# Reading a PIN domain's surface through nanobody mutations

The surface this nanobody covers is a stretch of helix, the loop leading out of it, and a neighboring patch near the end of the chain. It belongs to a PIN domain-containing protein from Collinsella.

Target: MRAFLDTNFLLDCVLPGRPEHAAAQTIKGLVDVGLIEGVVSACSLKDAYYILTKQTGEARAREVVRDCLKSYSVEPLDQEACFTSAYSDEPDFEDGCIRAMAERAGVDFIITRDRAAFVRSTIKTFSPAEFIRAFPIPEE

Starting nanobody: QLQLVESGGGLVQAGGSLRLSCTASGSAGSMGWFRQGPGKEREFVAVILFFNGFTYYVDSVKGRFTISRDNAKNTLYLQMNSLKSEDTAVYYCAADFNFRRPEGYWGKGTRVTVSS

Predicted structure:
Amino acid sequence: MRAFLDTNFLLDCVLPGRPEHAAAQTIKGLVDVGLIEGVVSACSLKDAYYILTKQTGEARAREVVRDCLKSYSVEPLDQEACFTSAYSDEPDFEDGCIRAMAERAGVDFIITRDRAAFVRSTIKTFSPAEFIRAFPIPEE
Amino acid sequence: QLQLVESGGGLVQAGGSLRLSCTASGSAGSMGWFRQGPGKEREFVAVILFFNGFTYYVDSVKGRFTISRDNAKNTLYLQMNSLKSEDTAVYYCAADFNFRRPEGYWGKGTRVTVSS
């Protein structure tokens, strides 16, 4: 079972003041024991690094990226994903790239608080809290 | 190097109960139980995440088995109720494991036999 994890999920895991922090940490624990596989985009690692550098300092941000690389598979943003988005009917180019990456990674679920970004995908979306409430997800 | 020692296995009649124990030589982020039945691959049974106490069970034992810990004794438990013949297996304690990789710490196992 594979889940695509967005930038907010990465921040939710490491920033205790965020509302989804506890659910995100639980999902990370499920990934670390191998009950689910986590996939992130390389773009999300870059964005989390920049945000965390401002909030926690560069050394901590780098540690978080190293931990993410141990825990998750990384999906690249490449020319194929850009082409897919640019020639789709997706109104937001960035959202189209992210959807293309998630679909190419062959994920079963997307964990996001931004459902609007994935409305054109057939892949189920959950917030971190929704995912934990539904877990284990029935396979059909 | 973390050492895990299981105990509490034995022979029990179907419908009976057993409590397995696992004593750890140090701390871990998570601990769990696995089992291997005759001629079968090792399968996950239950896990507890220590930072918030989240527990998860395989469907076949849900409602019958309870994973818990005693931090004062550094001991993990598996309470097994309403035992069935398909629960017959060697039960392994594990710490900081991953299902998909060989990493983590593992005990030598304790045998549970459920007779009809």
């Amino acid at each position: 079972m594979r889940a695509f994890l967005d930038t907010n999920f990465l921040l939710d895991c490491v920033l205790p003041g965020r509302p989804e922090h506890a659910a995100a940490q639980t999902i990370k624990g499920l990934v670390d024991v191998g009950l689910i596989e986590g996939v992130v985009s390389a773009c999300s690692l870059k964005d989390a690094y920049y945000i965390l550098t401002k909030q926690t300092g560069e050394a901590r941000a780098r540690e978080v990226v190293r931990d993410c690389l141990k825990s998750y598979s990384v999906e690249p943003l490449d020319q194929e994903a850009c082409f897919t988005s640019a020639y789709s009917d997706e109104p937001d180019f960035e959202d189209g790239c992210i959807r293309a990456m998630a679909e190419r990674a062959g994920v079963d679920f997307i964990i996001t608080r931004d459902r609007a970004a994935f409305v054109r995908s057939t892949i189920k979306t959950f917030s971190p809290a929704e995912f934990i409430r539904a877990f284990p997800i029935p396979e059909e | 190097q973390l050492q895990l020692v299981e105990s509490g296995g034995g022979l029990v009649q179907a419908g009976g109960s057993l409590r397995l124990s696992c004593t750890a030589s140090g701390s871990a982020g998570s601990m769990g139980w696995f089992r291997q039945g005759p001629g079968k691959e090792r399968e996950f049974v239950a896990v507890i995440l220590f930072f918030n106490g989240f527990t998860y069970y395989v469907d076949s034992v849900k409602g019958r088995f309870t994973i818990s810990r005693d931090n004062a004794k550094n001991t993990l438990y598996l309470q097994m109720n309403s035992l069935k013949s398909e629960d017959t297996a060697v039960y392994y304690c594990a710490a900081d494991f991953n299902f998909r990789r060989p990493e983590g710490y593992w005990g030598k196992g304790t045998r549970v036999t459920v007779s009809s």

All structures and binding outcomes here come from computation, not experiment. Each round mutates the best design so far, called the template, and is compared with it. Residues are numbered sequentially along each chain, without an antibody numbering scheme.

## Round 1: F97Y

The binder's F97 rests against target V33. Does F97Y make a better binder, a worse one or an equivalent one?

A worse one, by prediction, so the template stays. Y97 still meets V33, but the binder's N98 no longer does. Accommodating the added hydroxyl may disturb this neighbor.

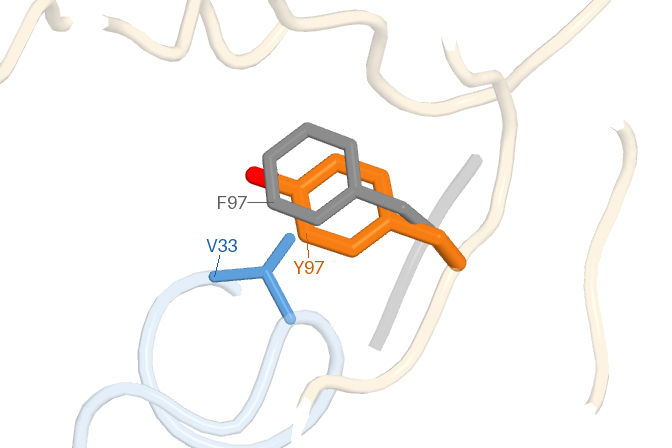
F97Y beside target V33, with the old side chain gray, the new one orange and the target blue. These views use one predicted model apiece and draw its polar contacts as dashes; the discussion ignores those that don't recur across predictions.

## Round 2: L49I+N52Y

Binder L49 lies against target G29, and N52 hydrogen-bonds to target T26. Is L49I+N52Y worth making?

Probably not, as binding is predicted to fall. I49 touches target G29 and V33, while Y52 trades the hydrogen bond for packing against Q25 and G29. Binder N98 also loses its bond to the target's D32 backbone. The new packing may not repay the lost polar contacts, though neither mutation can be blamed alone.

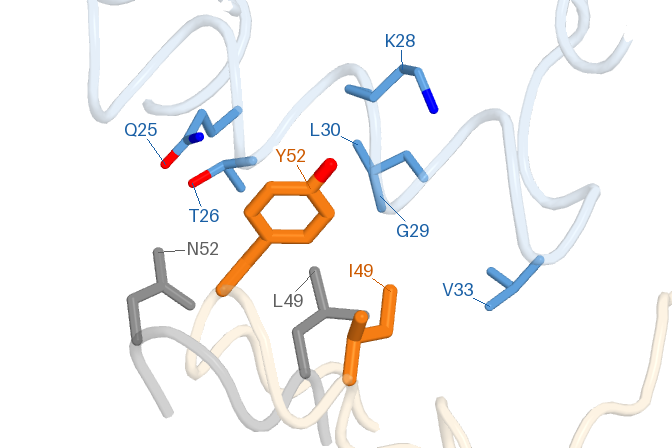
L49I+N52Y with target residues including Q25, T26, G29 and V33.

## Round 3: N98Y

Binder N98 hydrogen-bonds to the backbone of target D32 and touches V33. Is the nanobody a worse binder after N98Y?

Yes, it is predicted to bind worse. The pose shifts, with Y98 meeting target D32 and K70 and bonding to D67. Other contacts appear, but binder F99 and R100 lose their hydrogen bonds to the target backbone. The bulky ring probably pulls this loop off its seat.

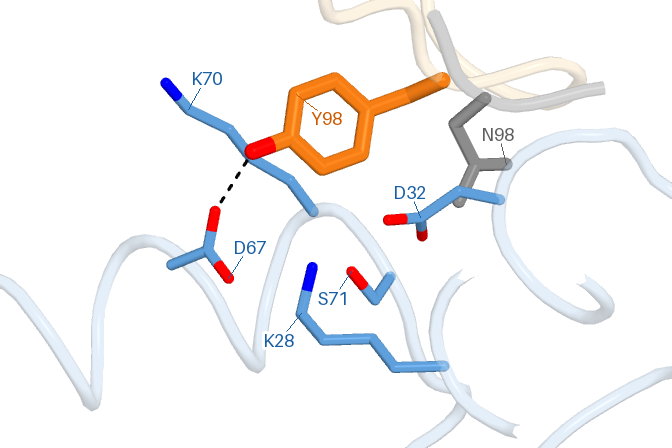
N98Y near target D32, D67 and K70, with the old binder laid onto the new pose.

## Round 4: L49H

Binder L49 covers target G29, where the lack of a side chain leaves the helix exposed. In which direction does L49H push binding?

Sharply downward, the prediction says. No reliable pose emerges, so the new contacts are unknown. A flat, polar ring may be a poor fit where leucine nestles against the helix. The starting design remains the template.

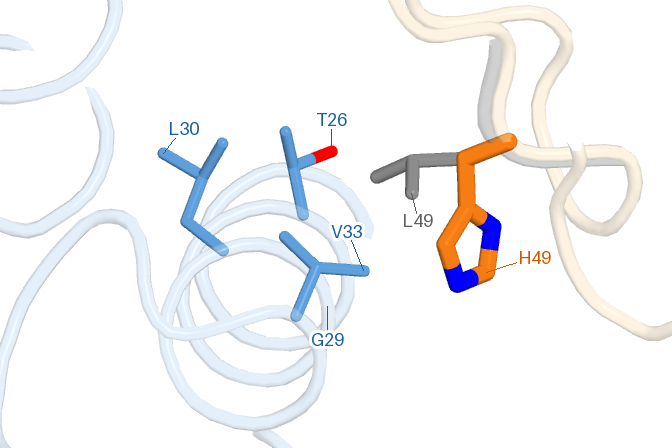
L49H laid onto the template's pose, beside target T26, G29, L30 and V33.

## Round 5: F51I

Binder F51 leans on target Q25 and T26. Is the F51I variant a stronger or weaker binder than the template?

Stronger, as modelled, and it becomes the template. I51 touches only Q25. A smaller side chain might sit more comfortably here, but the contacts alone do not explain the gain.

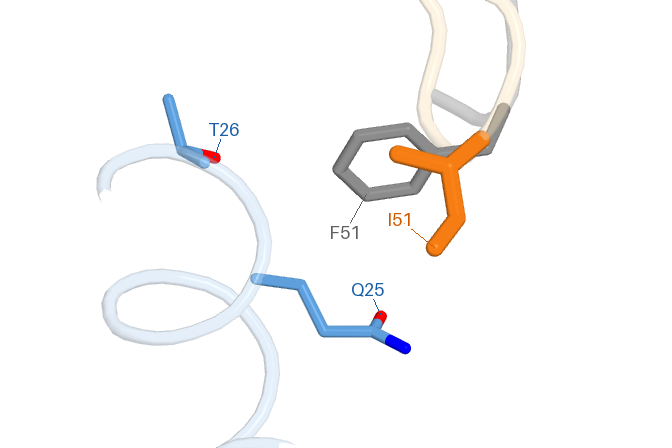
F51I beside target Q25 and T26.

## Round 6: R100L

In this template, R100 hydrogen-bonds to the backbone of target G34 and lies against G34 and E37. Is R100L better, worse or equivalent?

Predicted binding is worse, so arginine stays. L100 keeps the packing but loses the bond, and binder N98 slips off target V33. A purely hydrophobic side chain may be ill-suited to a spot beside the acidic E37.

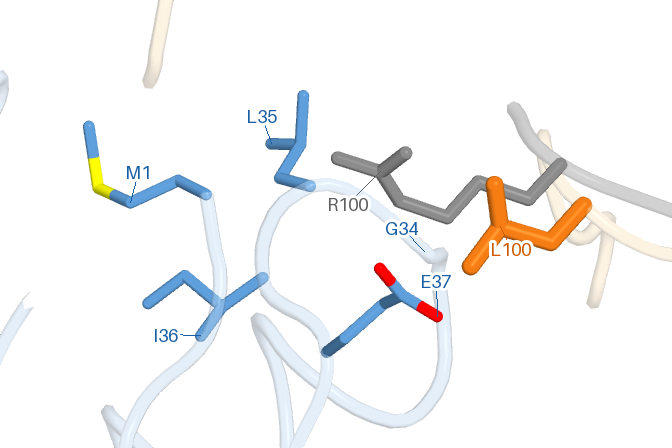
R100L with target residues including G34, L35 and E37.

## Round 7: F99I

Binder F99 packs against target G34 and L35, and its backbone hydrogen-bonds to that of V33. Is F99I worth it?

Probably, yes. A gain in binding is predicted, and the template now carries F51I+F99I. I99 keeps the backbone bond and the L35 contact while letting go of G34. A compact aliphatic group may fit against that leucine better than a ring does.

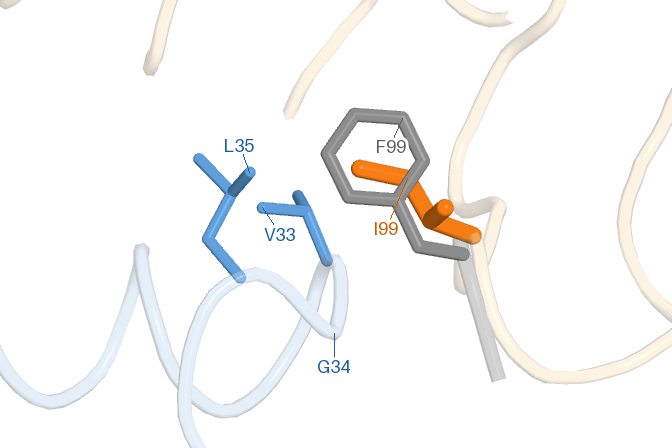
F99I beside target V33, G34 and L35.

## Round 8: Y56I+F97Q

Binder Y56 spans target L35, F135 and P136, while F97 now only grazes D32 and V33. Does Y56I+F97Q leave a worse binder than the template?

Yes, far worse in the prediction, and the pair is dropped. The variant cannot be placed on the target with confidence. Removing tyrosine's broad ring from a hydrophobic patch is a plausible cause, but F97Q may contribute.

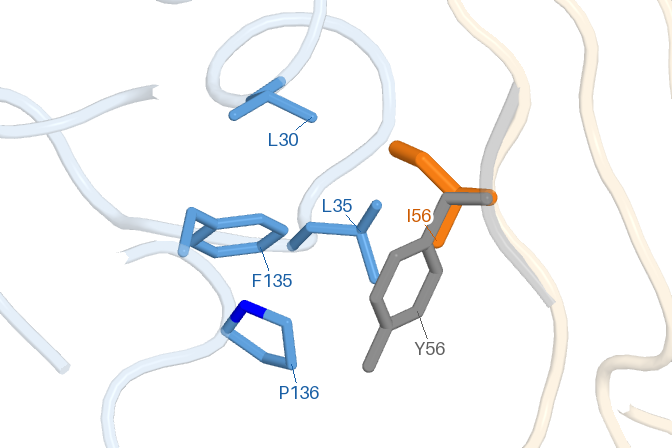
Y56I laid onto the template's pose, near target L30, L35, F135 and P136.

## Round 9: F50L+I51F

Binder F50 has no lasting contact with the target, and I51 touches target Q25. Which way does F50L+I51F move binding?

Upward, by computation, and both mutations enter the template. The restored F51 again reaches Q25 and T26, while L50 makes no consistent contact. Since isoleucine was favored at 51 earlier, L50 may alter how its neighbor sits, but it is not tested alone.

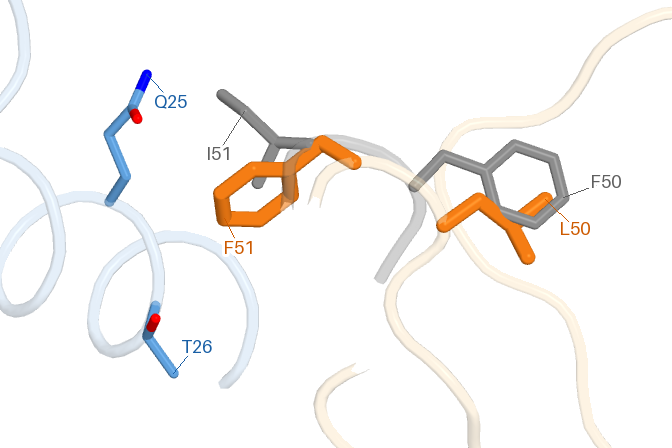
F50L+I51F beside target Q25 and T26.

## Round 10: Y56I+I99F

Binder Y56 covers target L35, F135 and P136, and I99 touches L35 while bonding to the V33 backbone. Is the Y56I+I99F variant stronger or weaker?

Much weaker, as predicted, so the template holds. I56 keeps L35 and F135 but exchanges P136 for target L30. F99 regains target G34, and binder F54 picks up target I132. Undoing the favorable F99I probably costs something, and losing the tyrosine ring may add to it.

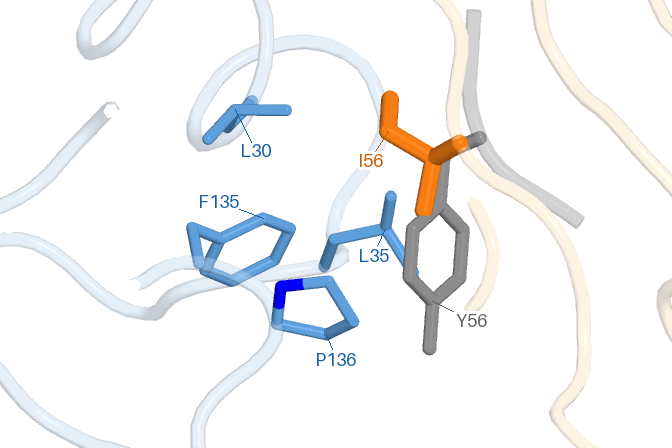
Y56I among target L30, L35, F135 and P136.

## Round 11: G29D

The binder's own G29, distinct from the target's, makes no regular contact across the interface. Does G29D rate as better, worse or equivalent?

Equivalent in predicted binding, and it is not kept. D29 finds no steady partner either, so its charge probably goes unnoticed by the target.

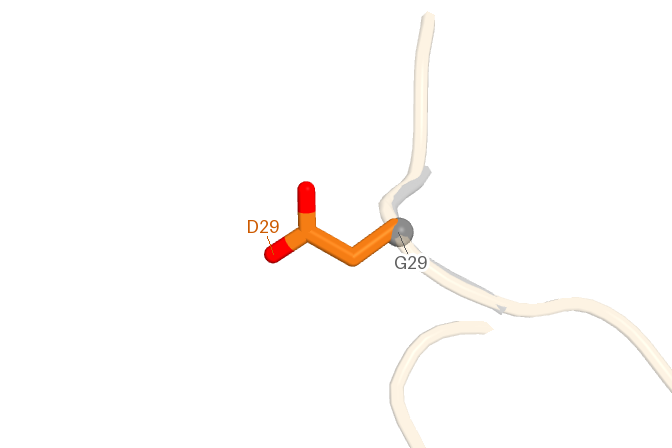
G29D on the binder, with no target residue close enough to draw.

## Round 12: P102G

Binder P102 has no persistent contact with the target. Is P102G worthwhile?

Not for binding, where no change is expected, so proline stays. G102 also remains off the interface, although binder I99 now touches target G34. Proline's rigidity seems to matter little here.

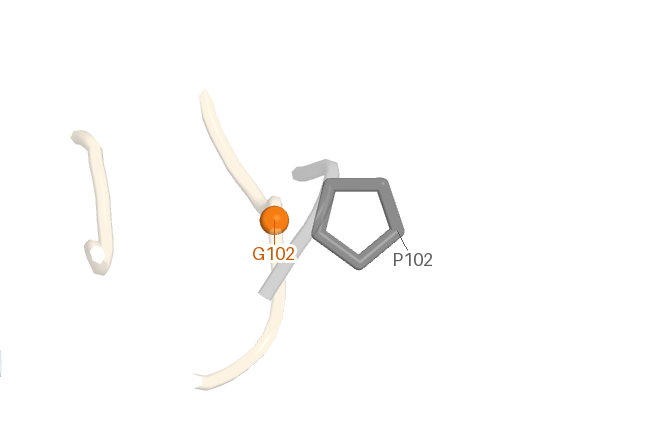
P102G, with no target residue near enough to show.

## Round 13: F97H+N98H

Binder F97 brushes target D32 and V33, while N98 bonds to the D32 backbone and rests on V33. Is the binder worse after F97H+N98H?

Yes, it is predicted to bind far worse. H97 remains marginal, and H98 touches target V33 and G34 without the hydrogen bond. As with N98Y, a ring seems unable to replace the small amide, though H97 may share the blame.

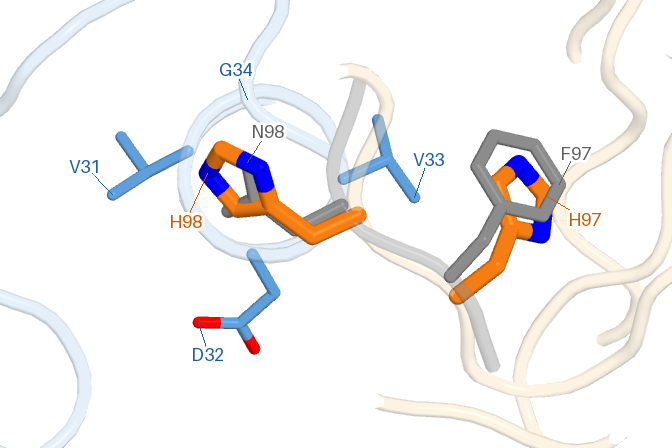
F97H+N98H beside target V31, D32, V33 and G34.

## Round 14: T55R

Binder T55 sits between two interface residues but has no stable target contact itself. Where does T55R push binding?

Nowhere, as the prediction stays put, and so does the template. R55 does not engage the target either, presumably because it points away.

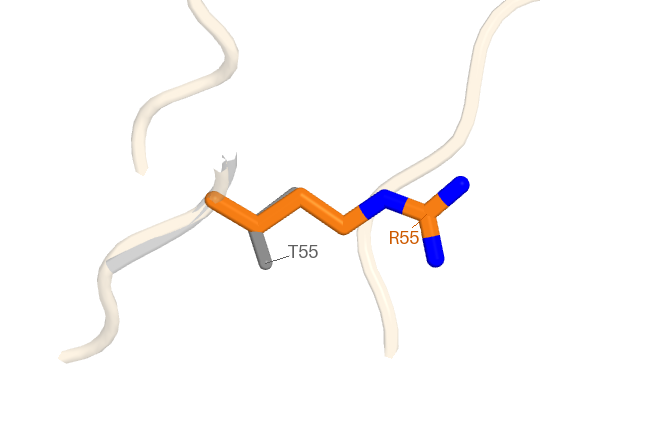
T55R, with no target residue within drawing range.

## Round 15: L49V+F54Y

Binder L49 now touches target T26 and G29, and F54 lies over T26 and L30. Does L49V+F54Y give a stronger or weaker binder?

A far weaker one, as modelled. V49 reaches only G29, while Y54 keeps its packing and adds a hydrogen bond to the backbone of target F135. Valine may leave a gap, or burying the hydroxyl may cost more than the bond returns. The pair cannot tell us which.

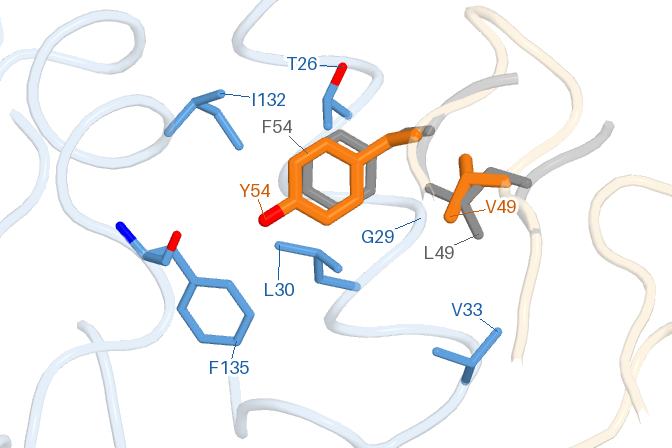
L49V+F54Y with target residues including T26, G29, L30 and F135.

## Round 16: G29N+N52D

Binder G29 is off the interface, and N52 hydrogen-bonds to target T26. Is G29N+N52D better, worse or equivalent?

Equivalent, according to the prediction, and neither mutation is carried forward. N29 stays uninvolved and D52 keeps the bond, probably because aspartate matches asparagine's size and can also accept a hydrogen bond.

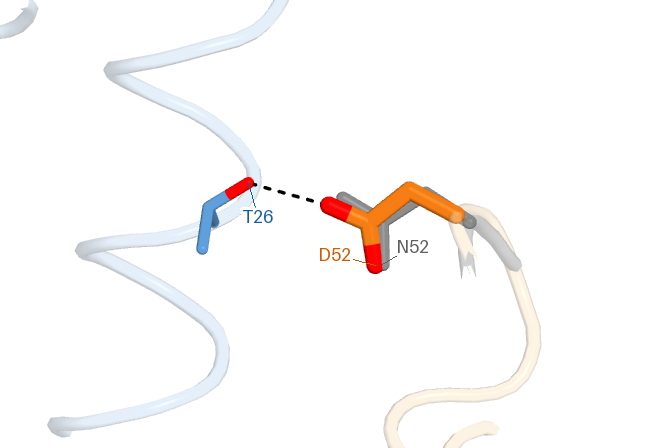
N52D beside target T26.

## Round 17: R100S

Binder R100 bonds to the target's G34 backbone and packs against G34 and E37. Is R100S worth a place in the template?

Not for binding, which is expected to stay about the same. S100 holds none of those contacts, so they appear dispensable here. The earlier R100L penalty may therefore reflect leucine itself, or that round's different template.

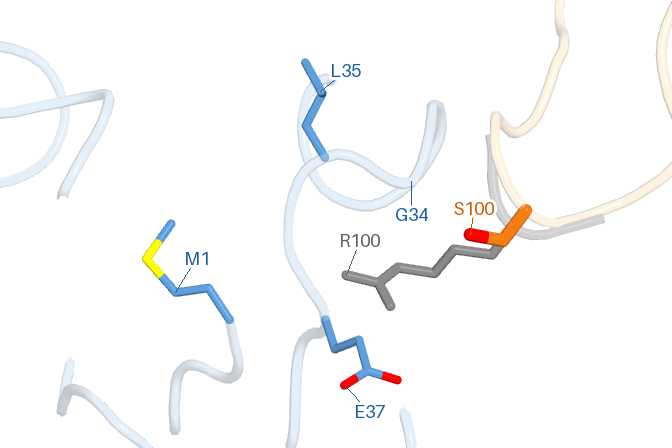
R100S near target M1, G34, L35 and E37.

## Round 18: R100H

The template still has R100 against target G34 and E37, bonded to the G34 backbone. Is it a worse binder after R100H?

No, it is predicted to bind about the same, and arginine stays. H100 keeps the bond and packing at G34 but loses E37. This position seems to tolerate polar side chains of quite different sizes.

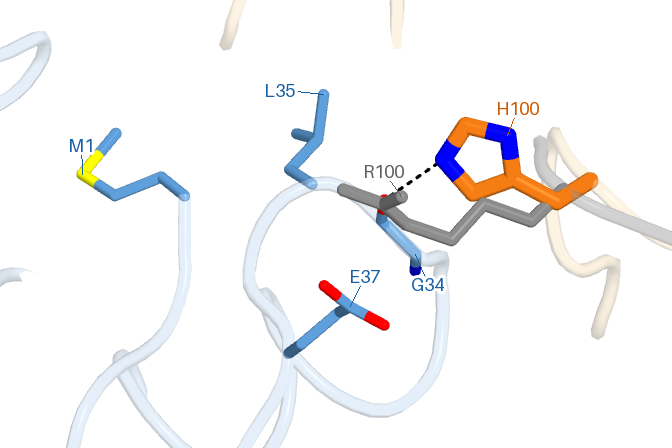
R100H near target M1, G34, L35 and E37.

## The final template

The best design overall comes from round 9 and is predicted to bind far better than the start, with a confidently modelled interface. Because position 51 returns to phenylalanine, its net change is F50L+F99I.

Final nanobody: QLQLVESGGGLVQAGGSLRLSCTASGSAGSMGWFRQGPGKEREFVAVILLFNGFTYYVDSVKGRFTISRDNAKNTLYLQMNSLKSEDTAVYYCAADFNIRRPEGYWGKGTRVTVSS

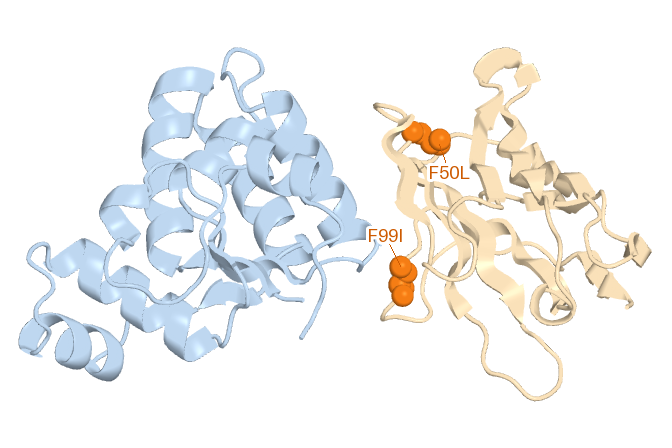
The final complex, with the target pale blue, the binder pale orange and the changed side chains, L50 and I99, as orange spheres.

## What this target wants from a binder

Along the target helix, binder L49, F51 and F54 supply packing while N52 bonds to target T26. The predictions favor leucine at 49, where histidine does badly and isoleucine and valine each lose as part of a pair. Position 52 appears to suit a short hydrogen-bonding residue, asparagine or aspartate. Hydrophobic residues serve at 51 and 54, with the choice at 51 possibly depending on position 50.

At the helix end and the loop beyond it, the predictions favor bonds to the target backbone, made by a small amide at binder 98 and the main chain of 99, where isoleucine beats phenylalanine. They also favor keeping the aromatic Y56 over target L35, F135 and P136, although it is only replaced in pairs.

The changes to avoid, by prediction, are rings at binder 98, tyrosine at 97 and leucine at 100, where arginine, serine and histidine do comparably well. The substitutions at binder 29, 55 and 102 offer no computed gain. Nor does an added contact guarantee one: several variants reach new target residues and still rank lower.